Mutating a nanobody against prefoldin subunit 4

A phenylalanine on a strand, beside a helix rich in acidic residues, marks this site on prefoldin subunit 4 from a flowering plant (Magnoliopsida). The binder is a nanobody. Every structure and outcome here comes from computation, and no affinity has been measured.

Target sequence, possibly one domain of the protein: MQQGGGSESEVTWEDQQNINKFSRLNNRFHELEDEIRTAKETNDNLEDASNELILSDDDVIRFQIGEVFAHIPKEEVEGRLEQMKEENVEHLKKLEEEKDSIVAQMAELKKILYGKFKDSINLEDD

Starting nanobody: EVQLVESGGGLVQPGGSLRLSCVGSGRTSSIMSTGWYRQAPGQEPEFLARIWSIGLIMYADSVKGRFTISRDLAKSTVYLQMDYLKPEDTAVYYCNARIQGTGEEAWGQGTQVTVSS

A model of the two together, with the target as the first chain:
Amino acid sequence: MQQGGGSESEVTWEDQQNINKFSRLNNRFHELEDEIRTAKETNDNLEDASNELILSDDDVIRFQIGEVFAHIPKEEVEGRLEQMKEENVEHLKKLEEEKDSIVAQMAELKKILYGKFKDSINLEDD
Amino acid sequence: EVQLVESGGGLVQPGGSLRLSCVGSGRTSSIMSTGWYRQAPGQEPEFLARIWSIGLIMYADSVKGRFTISRDLAKSTVYLQMDYLKPEDTAVYYCNARIQGTGEEAWGQGTQVTVSS
């Protein structure tokens, strides 16, 4: 922001609210990236376990939940894994939708703030 | 990144027992599953057991009933309880973590188990 523009372009209350909103969105964006990574990791894990389960000849599968061991029929484990996959896919979908919304809002705020402050502000993560 | 350290190997008489530990460090939340393998000199690694982060457990037929895999999530540790050990169980035992996303694997340094008559 130029000096004359700096005096005339003092950070207004509205500007401060936009900057604060961008900061909150940016923080949530990074939280979402972590949550999405975790959800994708869960999906990969469930797929890998399901593939190994298909190859097993065992009728009963051992399962550790916390400190408890369970011996569960193979068909029941397959059903539980399928349900877990379905729930995780829906969870991931909701996270991706929120991320898309945040990206759009941040893009609009960048347009406003860079439009006013040009090189005086840096809204990039790097 | 994930680092794994095995311990608990040693010399044991036939019929004896050992408990191996695999302690993970680093980004252990990225571990999809942890397994145990063993390798005798000049041989291909042999899969023994694997536990997935969701708790699913699988064993190789060769060790069912004698080996038990388990974990303590609070300590980031996976165990292999080996009972009724035989001379043919003599090998270097490795733990392996399969990593989320890329399918990369992390390996420990190995711990020697020797079952001698």
């Amino acid at each position: 922001m130029q000096q004359g523009g700096g005096s005339e372009s003092e950070v207004t209350w509205e500007d401060q609210q936009n900057i604060n909103k961008f900061s909150r969105l940016n923080n949530r964006f990074h939280e979402l990236e972590d949550e999405i990574r975790t959800a994708k990791e869960t999906n990969d894990n469930l797929e890998d376990a399901s593939n190994e389960l298909i190859l097993s000849d065992d009728d009963v599968i051992r399962f550790q939940i916390g400190e408890v061991f369970a011996h569960i029929p193979k068909e029941e484990v397959e059903g539980r894994l399928e349900q877990m996959k379905e729930e995780n896919v829906e969870h991931l979908k909701k996270l991706e939708e929120e991320k898309d919304s945040i990206v759009a809002q941040m893009a609009e705020l960048k347009k406003i703030l860079y439009g006013k402050f040009k090189d005086s502000i840096n809204l990039e993560d790097d | 990144e994930v680092q794994l350290v095995e311990s608990g190997g040693g010399l044991v008489q036939p019929g004896g027992s050992l408990r191996l530990s695999c302690v993970g460090s680093g980004r252990t939340s990225s571990i999809m599953s942890t397994g145990w393998y063993r390798q005798a000199p000049g041989q291909e690694p042999e899969f023994l057991a694997r536990i997935w982060s969701i708790g699913l457990i699988m064993y190789a037929d060769s060790v069912k009933g004698r080996f038990t895999i388990s974990r303590d999530l609070a300590k980031s540790t996976v165990y292999l309880q080996m009972d009724y050990l035989k001379p043919e169980d003599t090998a270097v035992y490795y733990c392996n973590a399969r990593i989320q996303g890329t399918g990369e694997e992390a390996w420990g340094q190995g711990t020697q188990v020797t079952v001698s008559s």

Numbering runs sequentially along each chain, without an antibody scheme. Target residues are marked as such, and all others are the binder's. In the starting model, the CDR2 backbone pairs with the target strand at R62 and Q64, while side chains from all three CDRs meet the helix. Each new design is made from the working design, the best so far, and compared with it.

What does W52Y, an exchange of aromatic rings in CDR2, do?

Prediction: The design is expected to be a stronger binder and becomes the working design. W52 hydrogen-bonds to target D48 and rests against target A49 and E52. Y52 lies against all three and hydrogen-bonds to target E52 instead. Its hydroxyl may be better placed among these acids, although I54 loses touch with target L46, and L56 with target A49.

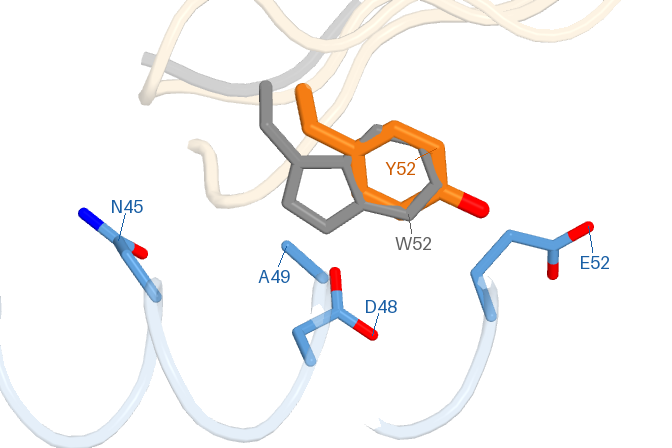
W52Y is shown with target N45, D48, A49 and E52, with the old side chain gray, the new one orange and target residues blue. Throughout, dashed lines are the polar contacts of just the one model drawn; the text counts only contacts that most of the models share.

How does G101E in CDR3 fare?

Prediction: It ranks about the same and is not kept. Neither glycine nor glutamate holds a steady contact here, which probably explains why the added charge matters little.

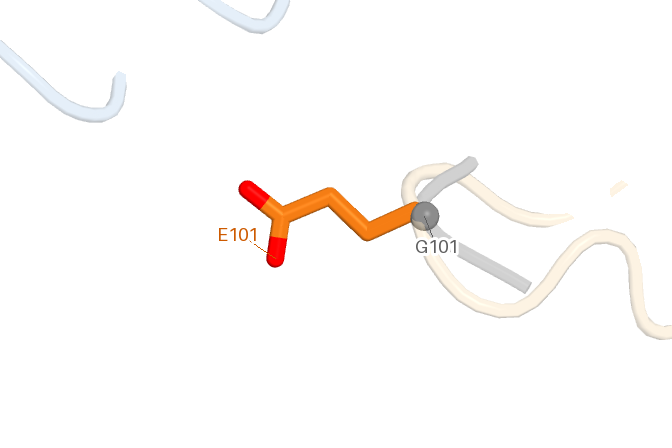
G101E is shown with no target residue near enough to draw.

What follows from S33Y/Y52G/S53I, spanning CDR1 and CDR2?

Prediction: Predicted affinity is lower, and the working design stands. The variant cannot be placed reliably on the target, so only the old contacts offer clues. Glycine removes the Y52 ring from the helix, and isoleucine lacks the hydroxyl with which S53 bonds to target N45. Tyrosine also adds bulk where S33 only grazes target D48. Any of these could contribute.

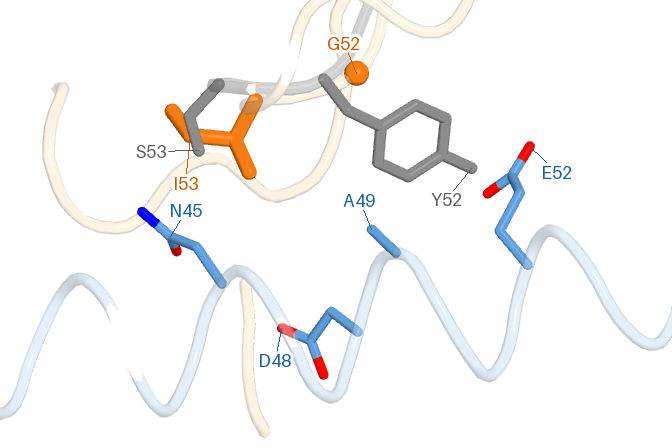
Y52G/S53I is shown with target N45, D48, A49 and E52.

What happens with I57E in CDR2?

Prediction: The mutation is predicted to be damaging and is dropped. I57 pairs its backbone with target R62 and lays its side chain against target R62 and F69. Glutamate might seem a partner for that arginine, but no dependable complex emerges. The arginine's hydrocarbon stem and the phenyl ring probably suit a nonpolar neighbor.

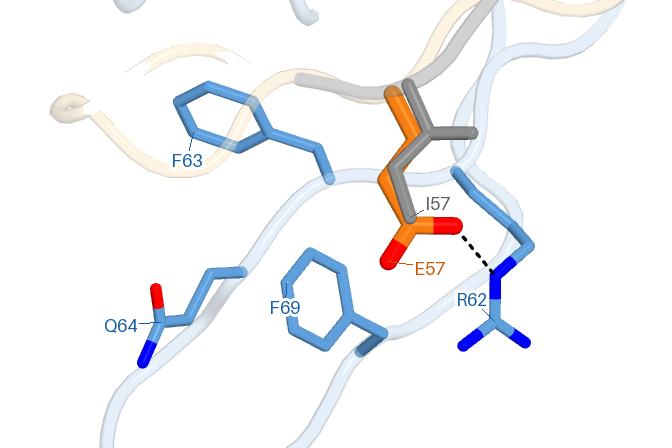
I57E is shown beside target R62, F63, Q64 and F69.

What does Q100R do in CDR3?

Prediction: It brings a predicted gain and is carried forward. Q100 touches target E41 and hydrogen-bonds to its backbone. R100 extends along target E41 and D44 and hydrogen-bonds to target N45. A long, positive side chain plausibly suits this acidic stretch, even without a salt bridge in this model.

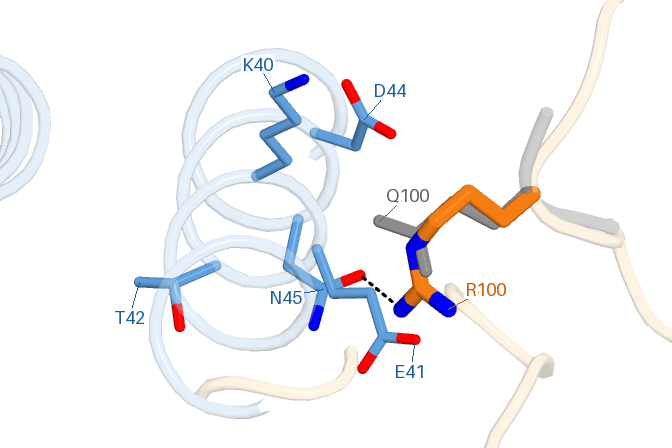
Q100R is shown with target E41, D44, N45 and their neighbors.

How does S33R/L56I/M58F, in CDR1 and CDR2, compare?

Prediction: It ranks higher, and all three mutations are kept. F58 retains methionine's contacts with target E52 and S56 and adds target L53. I56 stays against target F63, trading target I61 for L81, while R33 only brushes the helix. Elsewhere, R50 gains a salt bridge to target E52, and I54 shifts from target F63 to L46. Better nonpolar fit and the new charge pair may both help, but no mutation can be credited alone.

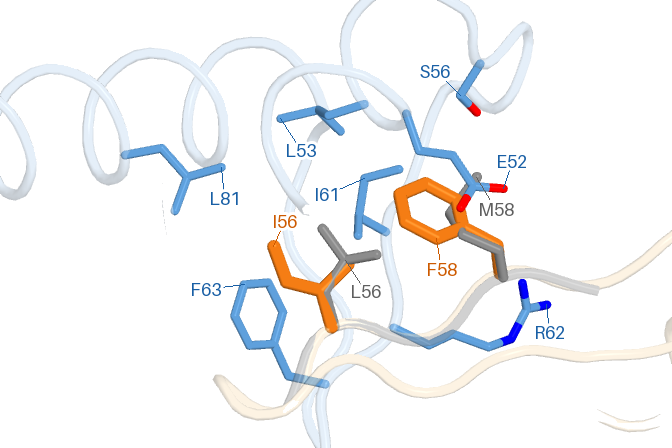
L56I/M58F is shown with target E52, L53, S56, I61, F63 and L81.

What comes of Y52I/F58Y/R100K, across CDR2 and CDR3?

Prediction: This is a predicted loss, so the working design is unchanged. I52 keeps only target A49, giving up target D48 and the hydrogen bond to target E52. Y58 loses target L53, and K100 merely skims the helix, without arginine's bond to target N45. Contact thins at all three positions, and a new salt bridge from R33 to target E52 apparently cannot compensate.

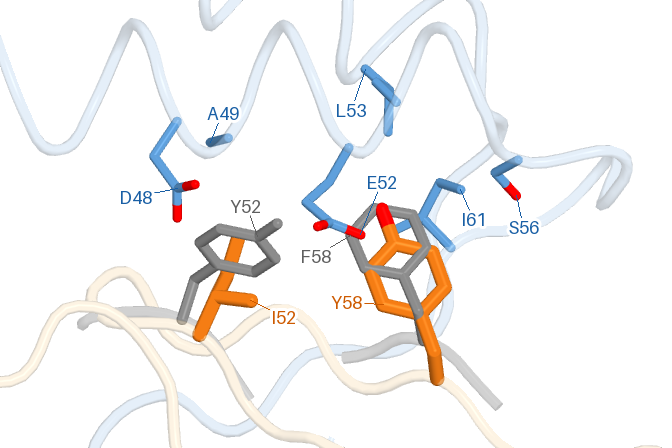
Y52I/F58Y is shown with target D48, A49, E52, L53 and S56.

What is the effect of S53N in CDR2?

Prediction: It is predicted to be advantageous and joins the working design. Both serine and asparagine hydrogen-bond to target N45, but now R33 and the backbone of M32 bond to it as well. This richer polar network may outweigh the packing that M32, R50 and Y52 lose around target D48 and E52.

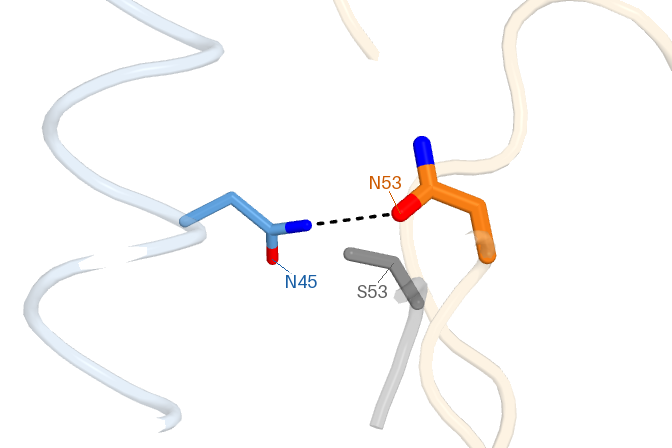
S53N is shown with target N45.

How does G101E behave in this newer background?

Prediction: It is predicted to be tolerated, with no clear change, and is not adopted. The G101 backbone now hydrogen-bonds to target E41, whereas E101 only grazes target R37. That bond seems to contribute little.

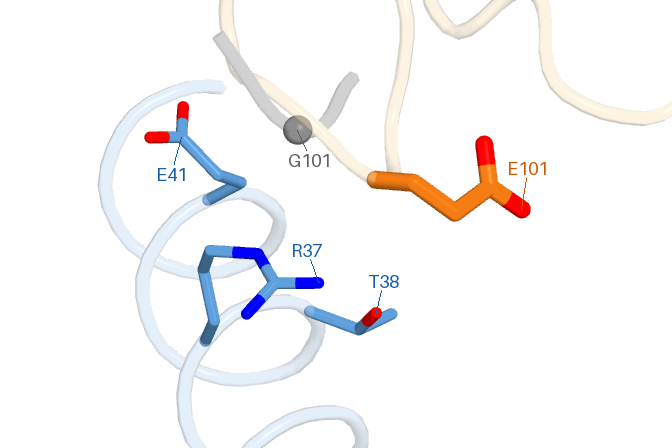
G101E is shown near target R37, T38 and E41.

What if two CDR1 mutations accompany it, as T28R/S29F/G101E?

Prediction: Predicted affinity is higher, and this becomes the working design. R28 reaches target R37, where threonine made no steady contact, while position 29 has no lasting contact before or after. E101 preserves the backbone bond to target E41. I31 settles against target T38 and E41, and N53 gains a backbone bond to target N45, as M32 loses its contacts. Both new charges sit near like charges, so the benefit may come from loop rearrangement, though the contacts do not settle this.

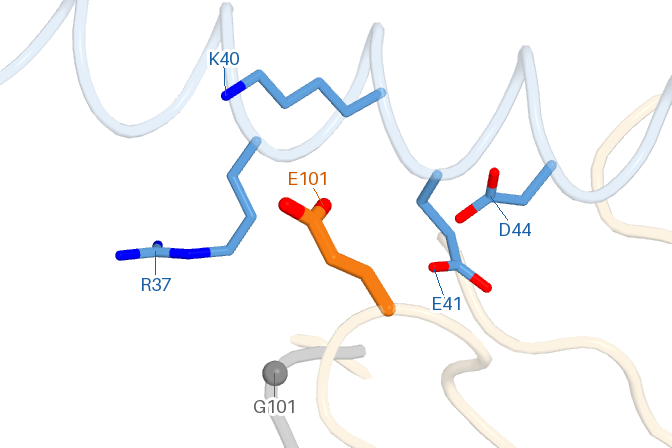
G101E is shown with target R37, K40, E41 and D44, the old binder laid onto the new pose.

What does the reversal R28T do in CDR1?

Prediction: Predicted affinity is essentially unchanged, and R28 stays. Threonine gives up both the packing and the charge repulsion with target R37, effects that may cancel. R28 therefore seems unnecessary for the previous gain.

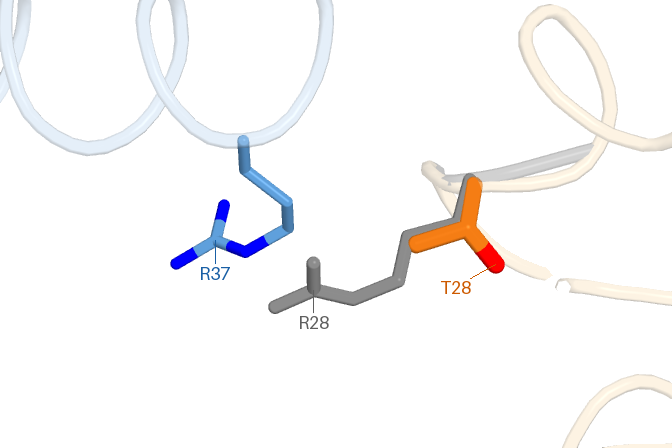
R28T is shown with target R37.

How does G55L/F58S/R98K, in CDR2 and CDR3, fare?

Prediction: It ranks far lower and is discarded. No reliable complex is modelled. G55 pairs with the backbone of target Q64, where a leucine could crowd the strands, and serine removes the F58 ring from target A49, E52 and L53. R98 hardly meets target E41, so the CDR2 mutations are the likelier causes, though neither is isolated.

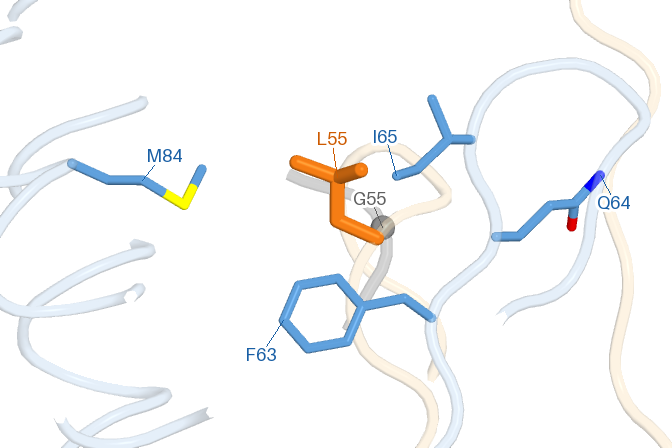
G55L is shown with target F63, Q64, I65 and M84, the variant laid onto the earlier design's pose.

What about Y52T/I56Y/E101Q, in the same two loops?

Prediction: The design is expected to be a much weaker binder and is set aside. Its position on the target is uncertain. Threonine is probably too short to replace Y52 across target N45, D48 and A49 or to bond to target E52. Tyrosine may be too large where I56 meets target I61 and F63. E101Q removes a like charge near target E41 and seems a less likely cause.

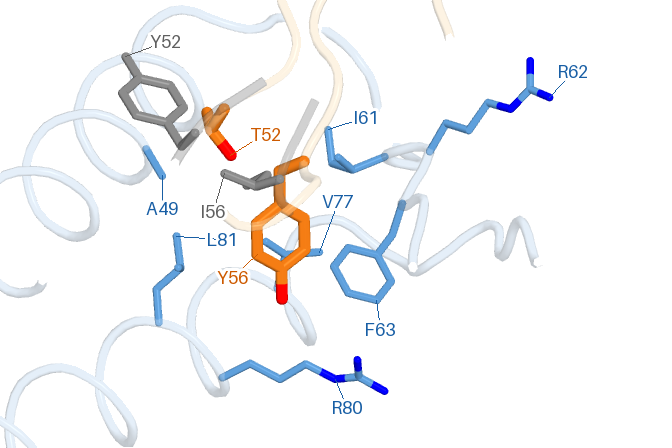
Y52T/I56Y is shown with target A49, I61, F63, V77 and L81.

What does R28I/I31R/N53R do across CDR1 and CDR2?

Prediction: It ranks lower and is not kept. I28 loses target R37, and R31 exchanges packing against target T38 and E41 for a salt bridge to the latter. R53 keeps the contacts with target N45 and adds a hydrogen bond to target T42. These new bonds do not explain the result. The cost may lie in confining flexible arginines, or in contacts lost elsewhere, including F58 with target A49 and R100 with target E41.

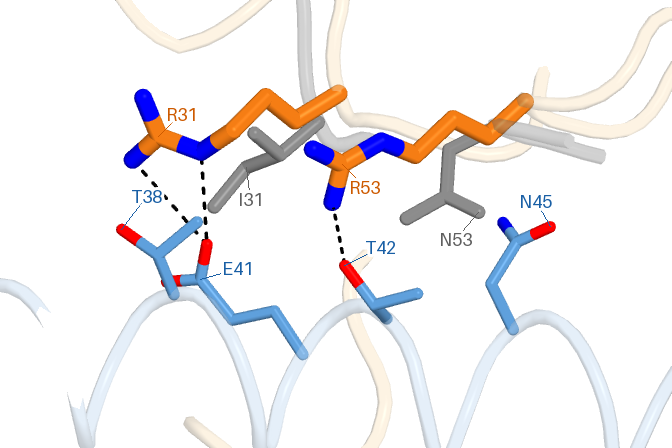
I31R/N53R is shown with target T38, E41, T42 and N45.

What happens when consecutive CDR2 residues change, in I56L/I57M/F58R?

Prediction: There is a large predicted loss, and the working design stands. The model finds no convincing placement. Leucine served at position 56 in earlier designs, so suspicion falls on the other two. Methionine lacks the branching that probably helps I57 hold a strand shape beside target R62, and R58 puts a charge where a ring covered target A49 and L53.

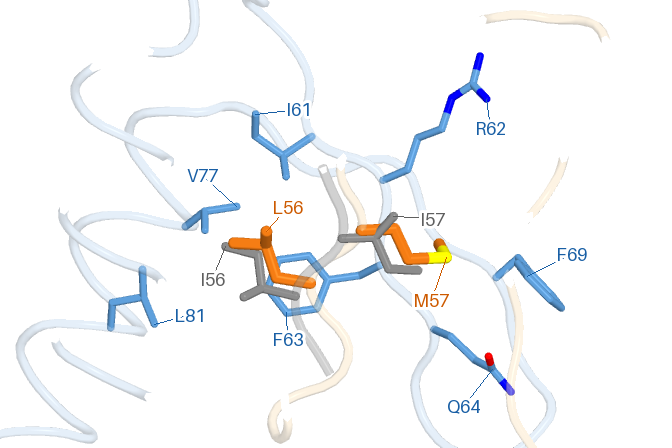
I56L/I57M is shown with target I61, R62, F63, Q64 and F69.

What does R50S do in CDR2?

Prediction: Predicted affinity is lower, so R50 is retained. Its salt bridge to target E52 gives way to a glancing serine contact. R33 picks up a bridge to target E52 and R28 one to target E41, but F58, K64 and R100 each lose a contact. The placement of the positive charge appears to matter.

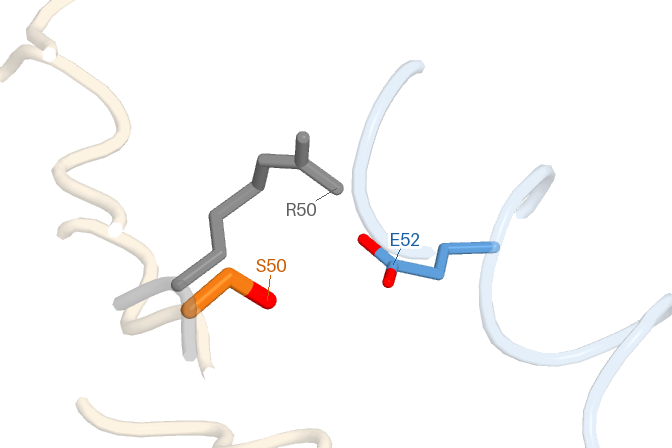
R50S is shown with target E52.

How does I57F/F58M/E101S, in CDR2 and CDR3, compare?

Prediction: It is predicted to be severely damaging and is dropped. With no trustworthy complex, the reasons are inferred. Phenylalanine may not fit where I57 lies against target R62 and F69, and methionine may cover target L53 less well than F58. S101 removes a charge near target E41. Earlier designs accommodate M58 and do without E101, which points toward I57F without proving it.

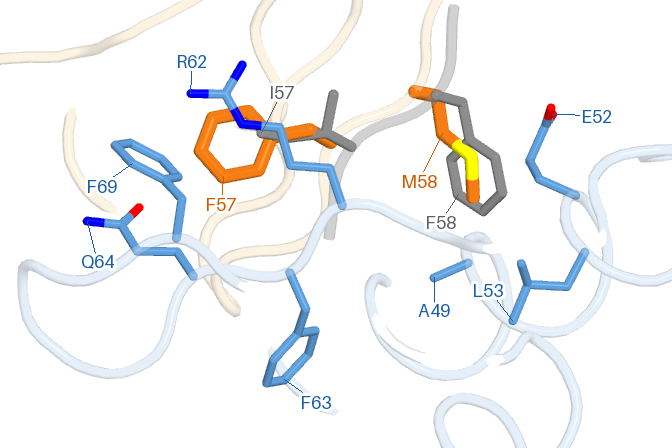
I57F/F58M is shown with target A49, E52, L53, R62 and F69.

The best design overall carries T28R/S29F/S33R/W52Y/S53N/L56I/M58F/Q100R/G101E. It ranks far higher than the start, and its interface is predicted with confidence.

Final sequence: EVQLVESGGGLVQPGGSLRLSCVGSGRRFSIMRTGWYRQAPGQEPEFLARIYNIGIIFYADSVKGRFTISRDLAKSTVYLQMDYLKPEDTAVYYCNARIRETGEEAWGQGTQVTVSS

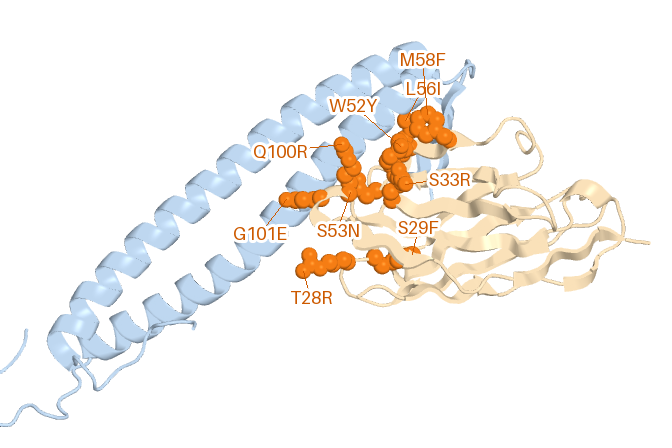
The final complex is shown with the target pale blue, the binder pale orange and side chains that differ from the start as orange spheres.

The predictions favor a binder whose CDR2 carries the interface. G55 and I57 pair with the backbone of target Q64 and R62, among nonpolar side chains: I54 against target L46 and M84, I56 against target I61 and F63, I57 against target F69, and F58 against target A49 and L53. The framework adds a salt bridge from K64 to target D58.

Along the acidic helix, they favor well-placed hydrogen bonds and positive charge: R50 and Y52 at target E52, N53 at target N45, and R100 at target D44 and D48. Positions 28 and 101 appear permissive among the residues tried.

They argue against an acid at position 57 and against shortening R50 to serine. Less certainly, since these mutations come in groups, they also disfavor losing the ring at 52 or 58, adding bulk at 55 to 57, and placing arginines at 31 and 53 simply because the helix is acidic.